Student: The target is a pyridoxamine 5'-phosphate oxidase N-terminal domain-containing protein from Eubacteriales.

Target sequence: MEKKELNQKILKFISEAGFFFFATTEDGMPRVRPLAYIEEIKDELIIAISTTKAMAKQIDAKPDFEICASTPETWLRIKGTAQSVTDKDVIAKAMECPVVKATYTEETVGARYLVLDSVEYFSLTGEYSRWK

Starting minibinder: SNYSVSELAKLIEDAANQEDISGLVDEIADVLSELGDKVPKDSEINKIIFALLFMLYDDEDEFDEEKQREIKKALRILVEEVKEYLKSQ

Predicted complex (target, then binder):
Amino acid sequence: MEKKELNQKILKFISEAGFFFFATTEDGMPRVRPLAYIEEIKDELIIAISTTKAMAKQIDAKPDFEICASTPETWLRIKGTAQSVTDKDVIAKAMECPVVKATYTEETVGARYLVLDSVEYFSLTGEYSRWK
Amino acid sequence: SNYSVSELAKLIEDAANQEDISGLVDEIADVLSELGDKVPKDSEINKIIFALLFMLYDDEDEFDEEKQREIKKALRILVEEVKEYLKSQ
Repeated sequence: MEKKELNQKILKFISEAGFFFFATTEDGMPRVRPLAYIEEIKDELIIAISTTKAMAKQIDAKPDFEICASTPETWLRIKGTAQSVTDKDVIAKAMECPVVKATYTEETVGARYLVLDSVEYFSLTGEYSRWK
Repeated sequence: SNYSVSELAKLIEDAANQEDISGLVDEIADVLSELGDKVPKDSEINKIIFALLFMLYDDEDEFDEEKQREIKKALRILVEEVKEYLKSQ
């Protein structure tokens, strides 16, 4: 599957799910929280972060992540690494989104782009598909 | 309760104007949840509500004065989004 097509399928699924759970590692143990913002900017999937808070420190220490997003009957599992965004235009674009603007400050807002290792789709009716 | 979208926005605005919201977390969450049920599920309003509910209950970061200021800012932005939504009805 082409990268652009893969990104669009992921975004469509997460839009239908409403939010997604983002898992990180802290001192060898998993940490997970729900997030609502993910966008494709300059061909990369982007999440927003606050650079001074716990999730950012966890990603900085170990960039491995897993995403789980679900509808009532289906879910998507995404594994990969979250990499620092240094392009300020990407961060500025993310801040145009109302939920990002509401929940982050210009002084501490950052972003991570997601390098995808695997993407798996599952349904409770037994459907399975590996998108990556 | 059965508040209108406009009444819920007023309650949210009143909460944003409090000096200390640490004793209002559950009340704010109830108002946010009712508002979310009354607007489209895929709306920007519901995305902001989701983020606010997380901020209110998340234990990864301390519930200090900085976090309260962040929550109040998000509440005020939410009120602006509700006002825009109501204008479009």

Tutor: All structures and effects on binding here are computed, not measured, and reflect how a structure prediction model judges the interface.

Student: What does L86I do to affinity?

Tutor: It is predicted to leave it about the same. Binder position 86, in helix 4, makes no lasting contact with the target as leucine or isoleucine. The starting design remains our template, the best so far.

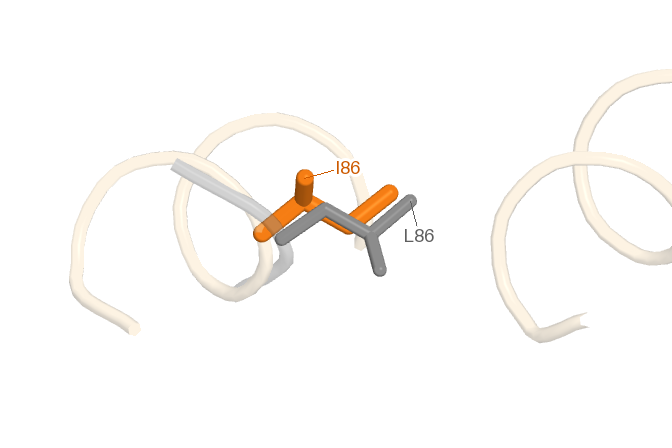
L86I, with no target residue near enough to draw; close-ups show old side chains in gray, new ones in orange and target residues in blue. Here and below, any dashes link polar atoms that lie close in one sampled model; the text follows the consensus of the predictions, so the two can differ.

Student: What would you expect from F50V with D61G?

Tutor: Expect roughly unchanged binding, so the template stays. In binder helix 3, Phe50 lies against the target's Phe19, Pro34, Leu35 and Ala36, while the smaller valine reaches only Phe19. In the binder's loop, glycine gives up Asp61's contact with target Lys53 and its hydrogen bond to the Ala54 backbone. New contacts with target Ser15 and Val99 may compensate.

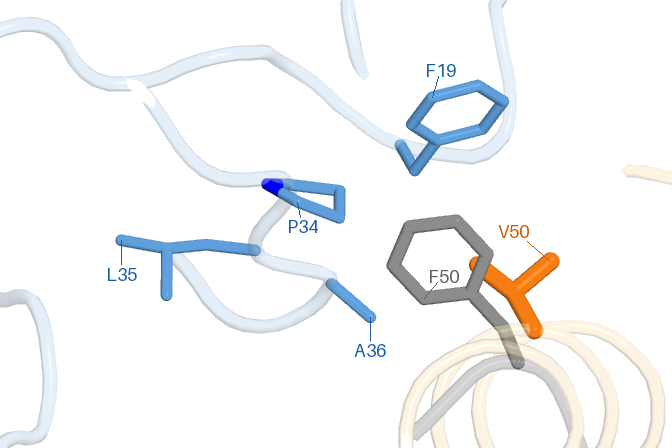
F50V with the target's Phe19, Pro34, Leu35 and Ala36.

Student: What is the expected effect of E60L with E81K?

Tutor: They are expected to diminish binding, and neither is kept. The binder's loop residue Glu60 forms salt bridges with the target's Arg31 and Arg33 and a hydrogen bond to Gln58. Uncharged leucine loses all of these. Lys81, in helix 4, sits closer against target Pro98 than glutamate does. I suspect the lost charge pairing, though the swaps come together.

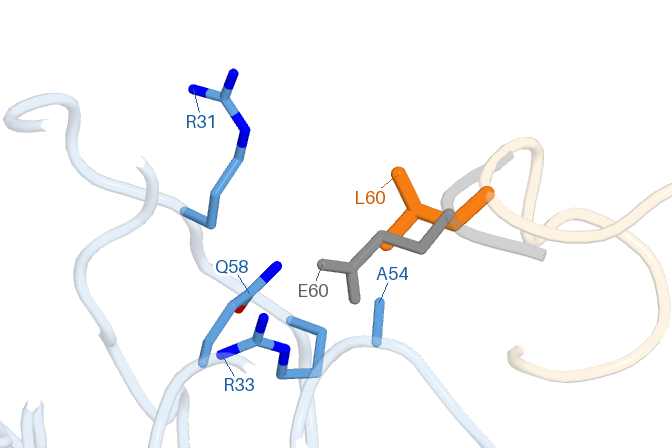
E60L with the target's Arg31, Arg33, Ala54 and Gln58.

Student: Is the mutant with F54L, E60R and E81M stronger, weaker or unchanged?

Tutor: A weaker binder, by prediction, so the template holds. Arg60 brings positive charge to the target's arginines and makes none of glutamate's contacts. Leu54, in helix 3, keeps target Pro34 but loses Arg33. Met81 settles against target Pro98, apparently without making up for either loss.

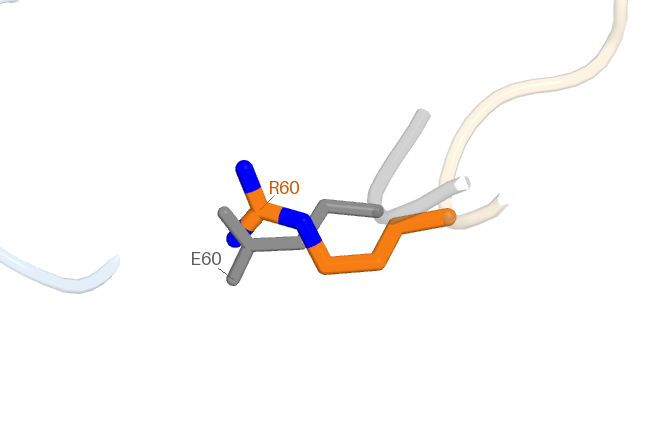
E60R, with the old binder laid onto the new pose and no target residue near enough to draw.

Student: What does V5E do to affinity?

Tutor: It raises predicted affinity greatly, and this mutant becomes the template. Yet position 5, in binder helix 1, has no stable target contact before or after. Elsewhere, the binder's Phe54 trades target Arg33 for Phe19 and Leu35, while Phe50 trades Pro34 and Ala36 for Gly18. Those rings may be better seated, but the contacts don't explain how such a remote swap does it.

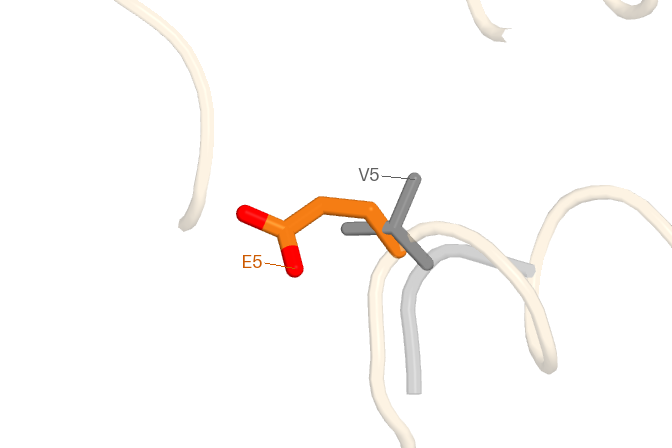
V5E, with no target residue near enough to draw.

Student: What would you expect from K47I, D59Y and D61L together?

Tutor: Expect much weaker binding; we keep the template. Ile47, in helix 3, touches target Val99 just as lysine does. In the loop, Tyr59 loses aspartate's salt bridge to target Arg31, and Leu61 loses the contacts with Lys53 and Ala54. Bulky, uncharged side chains plausibly suit this basic patch poorly.

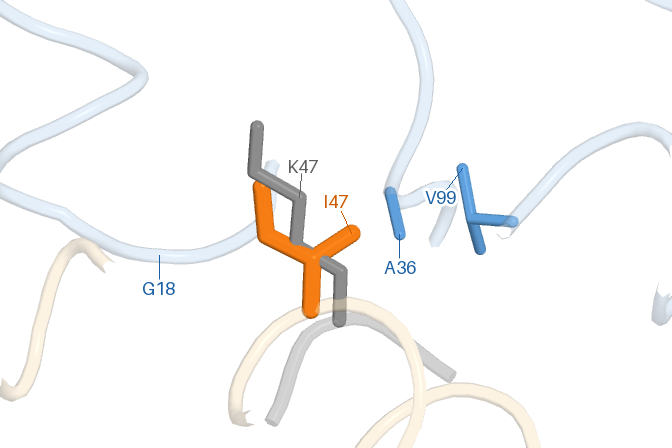
K47I with the target's Gly18, Ala36 and Val99.

Student: What is the expected effect of E60R, K73Q and A74V?

Tutor: They are expected to diminish binding sharply, and are dropped. The mutant cannot be placed reliably on the target, so only the old contacts are informative. Besides reversing Glu60's charge, it changes binder helix 4, where Lys73 hydrogen-bonds to the backbone of target Lys101 and Tyr104, and Ala74 rests on target Ala102. Glutamine may fall short and valine may crowd, but I can't separate these effects.

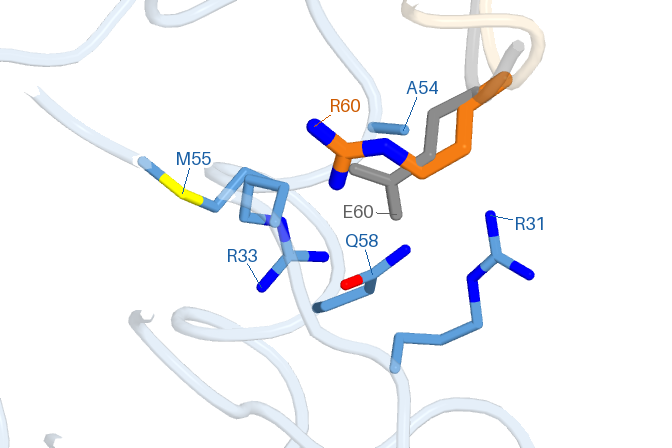
E60R, with the mutant laid onto the template's pose, beside the target's Arg31, Arg33, Ala54, Met55 and Gln58.

Student: Where would you sort K47P, F54Y and K73Y: stronger, weaker or no change?

Tutor: Much weaker in the prediction, so none carries forward. Pro47 still meets target Val99, but proline tends to disrupt helices. Tyr54 keeps target Pro34 and picks up Arg33, leaving Phe19 and Leu35. Tyr73 touches target Ala102 without lysine's backbone hydrogen bonds. Any of these could contribute.

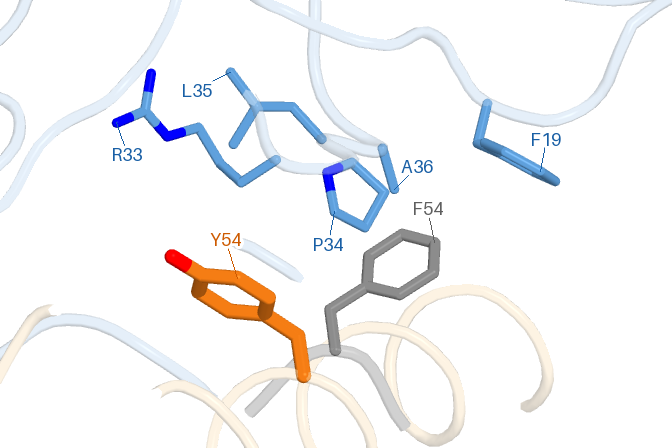
F54Y with the target's Phe19, Arg33, Pro34, Leu35 and Ala36.

Student: What do K47M, D59R and A74G do to affinity?

Tutor: They reduce predicted affinity greatly, and the template stands. No trustworthy bound arrangement emerges. Arg59 replaces the acidic partner of target Arg31 with a like charge, and Gly74 removes the methyl group facing target Ala102 and may loosen the helix. Whether Met47 preserves lysine's contact with target Val99 is unknown.

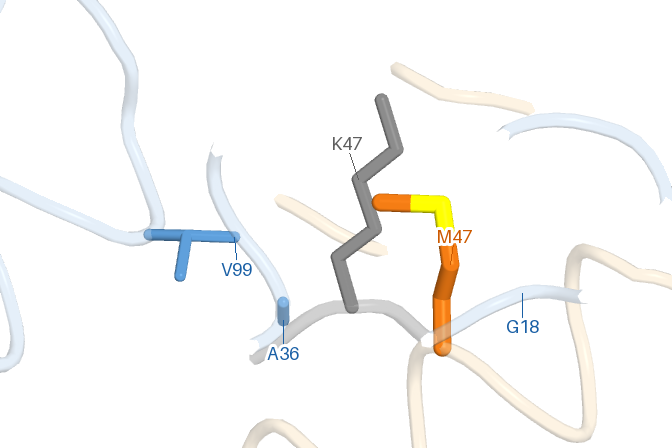
K47M with the target's Gly18, Ala36 and Val99.

Student: What would you expect from D61N?

Tutor: Expect about the same binding, with no change of template. Asparagine is shaped like aspartate, and keeps both the contact with target Lys53 and the hydrogen bond to the Ala54 backbone. The charge at binder position 61 therefore seems dispensable.

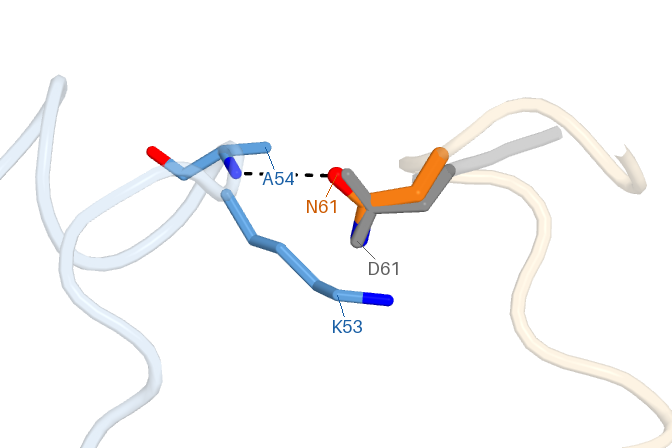
D61N with the target's Lys53 and Ala54.

Student: What is the expected effect of F54L alone?

Tutor: It is expected to diminish binding greatly, so Phe54 stays. Its ring spans the target's Phe19, Pro34 and Leu35, whereas leucine reaches only Pro34. The salt bridge from binder Asp59 to target Arg31 also disappears. This single swap suggests that being hydrophobic is not enough here: the patch appears to need the broad, flat ring.

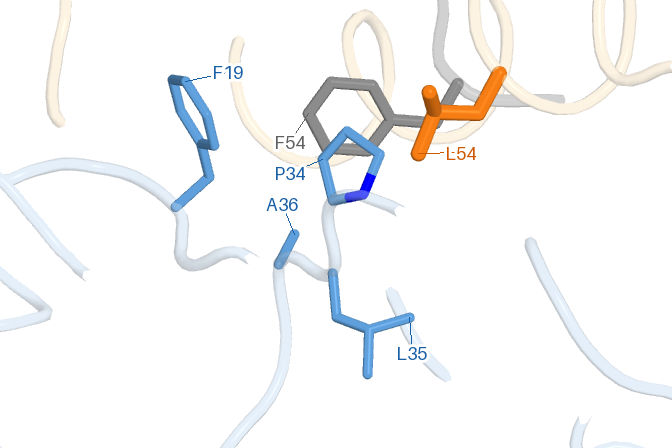
F54L with the target's Phe19, Pro34, Leu35 and Ala36.

Student: Which bin suits E44D, I45V and R69K: stronger, weaker or no change?

Tutor: A stronger binder, as modelled, and all three enter the template. Asp44, in helix 3, touches target Pro98 as glutamate does. Neither position 45 beside it nor 69 in helix 4 engages the target, before or after. What is new is a hydrogen bond from the binder's loop residue Lys41 to the backbone of target Glu16. These conservative swaps may let the loop settle, but none earns the credit individually.

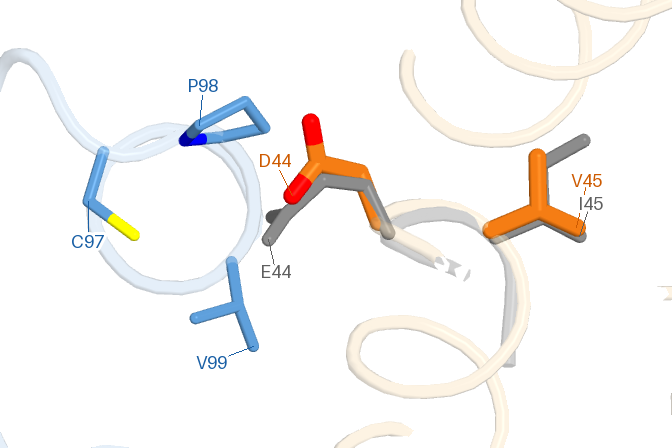
E44D and I45V with the target's Cys97, Pro98 and Val99.

Student: What do F50N and A51S do to affinity?

Tutor: They raise it, in the prediction, and this is the new template. Asn50 only grazes the target's Gly18 and Phe19, where phenylalanine lies against them. Ser51, next along helix 3, turns alanine's simple contact with target Thr103 into a hydrogen bond, and binder Lys41 gains one to the backbone of target Ala17. The added polar bonds may account for the gain, though neither swap is tried alone.

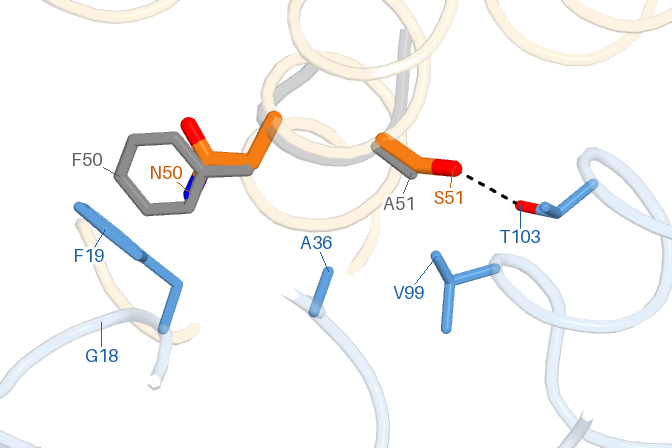
F50N and A51S with the target's Gly18, Phe19, Ala36, Val99 and Thr103.

Student: What would you expect from E81Y?

Tutor: Expect little change in binding, so Glu81 stays. Both side chains rest against target Pro98. Binder Ser51 loses its hydrogen bond to target Thr103 but still touches it, and binder Met55 regains contact there. The larger ring seems to add nothing overall, and that hydrogen bond may not be essential.

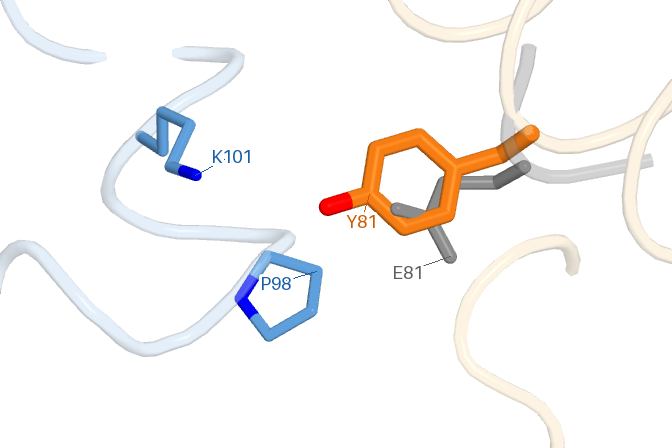
E81Y with the target's Pro98 and Lys101.

Student: What is the expected effect of K41R, I48Y and I77H?

Tutor: They are expected to diminish binding severely, and the template is retained. Arg41 merely brushes the target's Glu16 and Ala17, without lysine's hydrogen bonds. Ile48, in helix 3, nestles against target Pro98, Val99 and Ala102, and tyrosine loses Ala102. His77, in helix 4, keeps isoleucine's contact with Ala102. Binder Asp44 and Lys47 also lose their partners, so the rings may be wedging this snug surface apart.

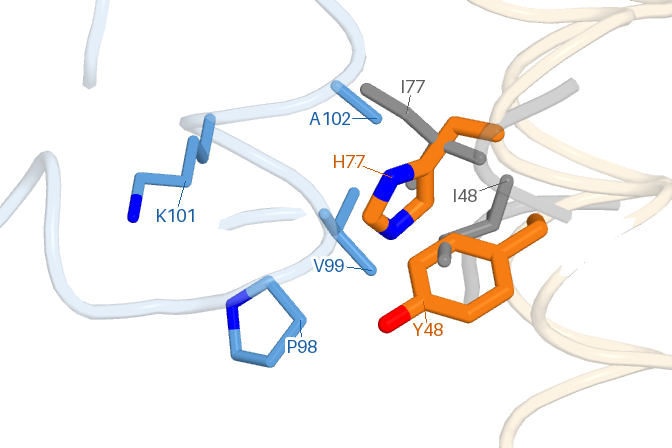
I48Y and I77H with the target's Pro98, Val99, Lys101 and Ala102.

Student: How would you sort D42N, E60K and A74G: stronger, weaker or no change?

Tutor: A far weaker predicted binder, which we set aside. Asn42, in a loop, fits closer to target Ser15 than aspartate does, but Lys60 forfeits glutamate's bonds to target Arg31, Arg33 and Gln58, and Gly74 scarcely reaches Ala102. Every mutant replacing Glu60 has fared worse, consistent with a need for negative charge there, although each carries other swaps.

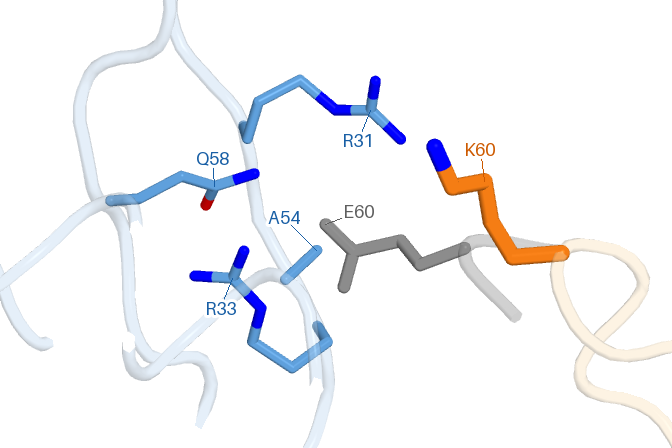
E60K with the target's Arg31, Arg33, Ala54 and Gln58.

Student: What does N50Y do to affinity?

Tutor: It leaves computed affinity about where it is, and Asn50 stays. Tyrosine restores close contact with the target's Gly18 and Phe19 for no clear benefit. Binder position 50 appears to accept large and small side chains, so more contact does not always mean a better design.

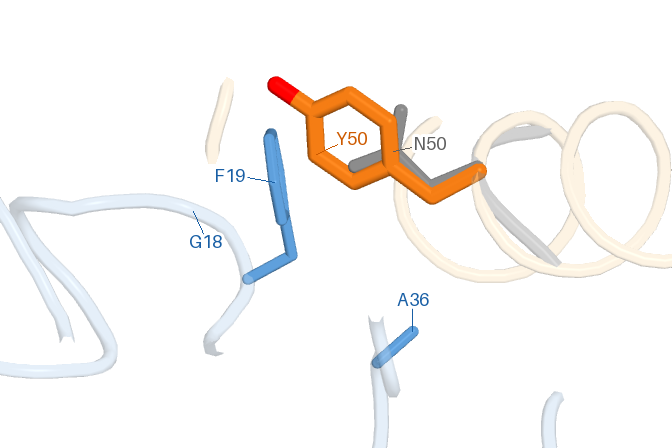
N50Y with the target's Gly18, Phe19 and Ala36.

Student: What would you expect from K41E, A74L and I77Y?

Tutor: Expect much weaker binding, so the template is unchanged. Glu41 cannot donate lysine's hydrogen bonds to the target backbone and loses contact. Leu74 only skims target Ala102 and Thr103, despite being larger than alanine. Tyr77 keeps Ala102 and adds target Pro98, but binder Asp44 and Ile48 lose Pro98, and Lys47 loses Val99. The extra bulk may be displacing helix 3.

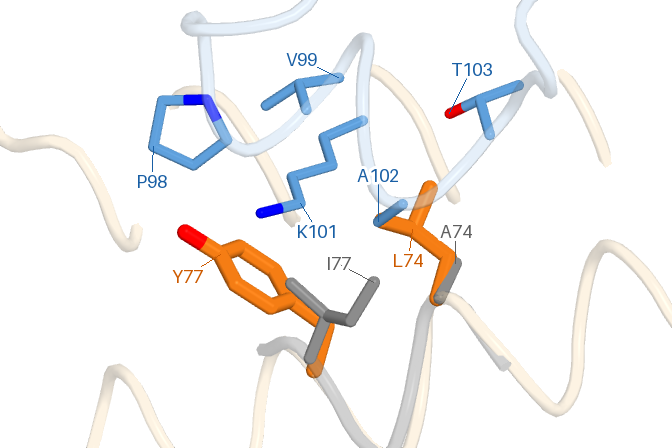
I77Y and A74L with the target's Pro98, Val99, Lys101, Ala102 and Thr103.

Student: What is the expected effect of K41R alone?

Tutor: It is expected to have little effect, and we keep Lys41. Arginine, also a positively charged donor, preserves the hydrogen bonds to the backbone of target Glu16 and Ala17. That points to I48Y, I77H or both as the likelier trouble in the earlier mutant containing K41R.

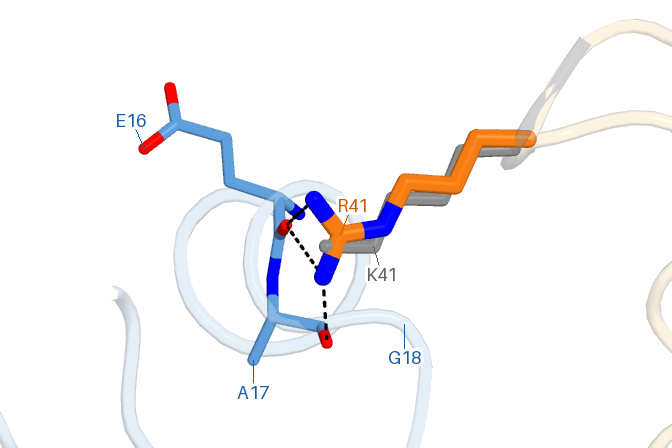
K41R with the target's Glu16, Ala17 and Gly18.

Student: Which design is best overall?

Tutor: The template carrying V5E, E44D, I45V, F50N, A51S and R69K. It is predicted to bind far better than the start, with a confidently modelled interface.

Final sequence: SNYSESELAKLIEDAANQEDISGLVDEIADVLSELGDKVPKDSDVNKIINSLLFMLYDDEDEFDEEKQKEIKKALRILVEEVKEYLKSQ

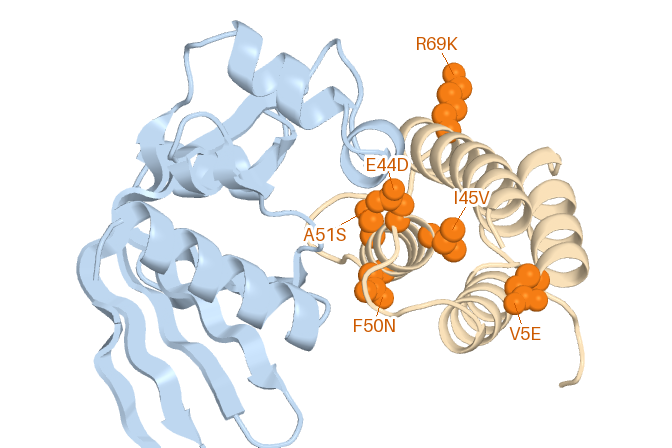
The whole final complex, with the target pale blue, the binder pale orange and side chains that differ from the start as orange spheres.

Student: What does this target want from a binder?

Tutor: The predictions favor phenylalanine at binder position 54, covering the target's Phe19, Pro34, Leu35 and Ala36. Against the target's Pro98, Val99 and Ala102, they favor a compact hydrophobic face made of Ile48, Ala74 and Ile77, flanked by Asp44 and Lys47.

Around these, they favor acidic Asp59 and Glu60 facing the target's arginines, lysine or arginine at 41 for the backbone of target Glu16 and Ala17, and Lys73 for that of Lys101 and Tyr104. Ser51 offers a hydroxyl to target Thr103, and binder Glu70 pairs with target Lys53. Glu5 is worth keeping, though its benefit is unexplained, while binder positions 50, 61 and 81 allow some variety.

They disfavor leucine at 54 most clearly. From mutants with several swaps, and so less certainly, they also suggest avoiding positive or bulky uncharged residues at 59 and 60, negative charge at 41, rings at 48, 73 and 77, proline in helix 3, and anything larger or smaller than alanine at 74.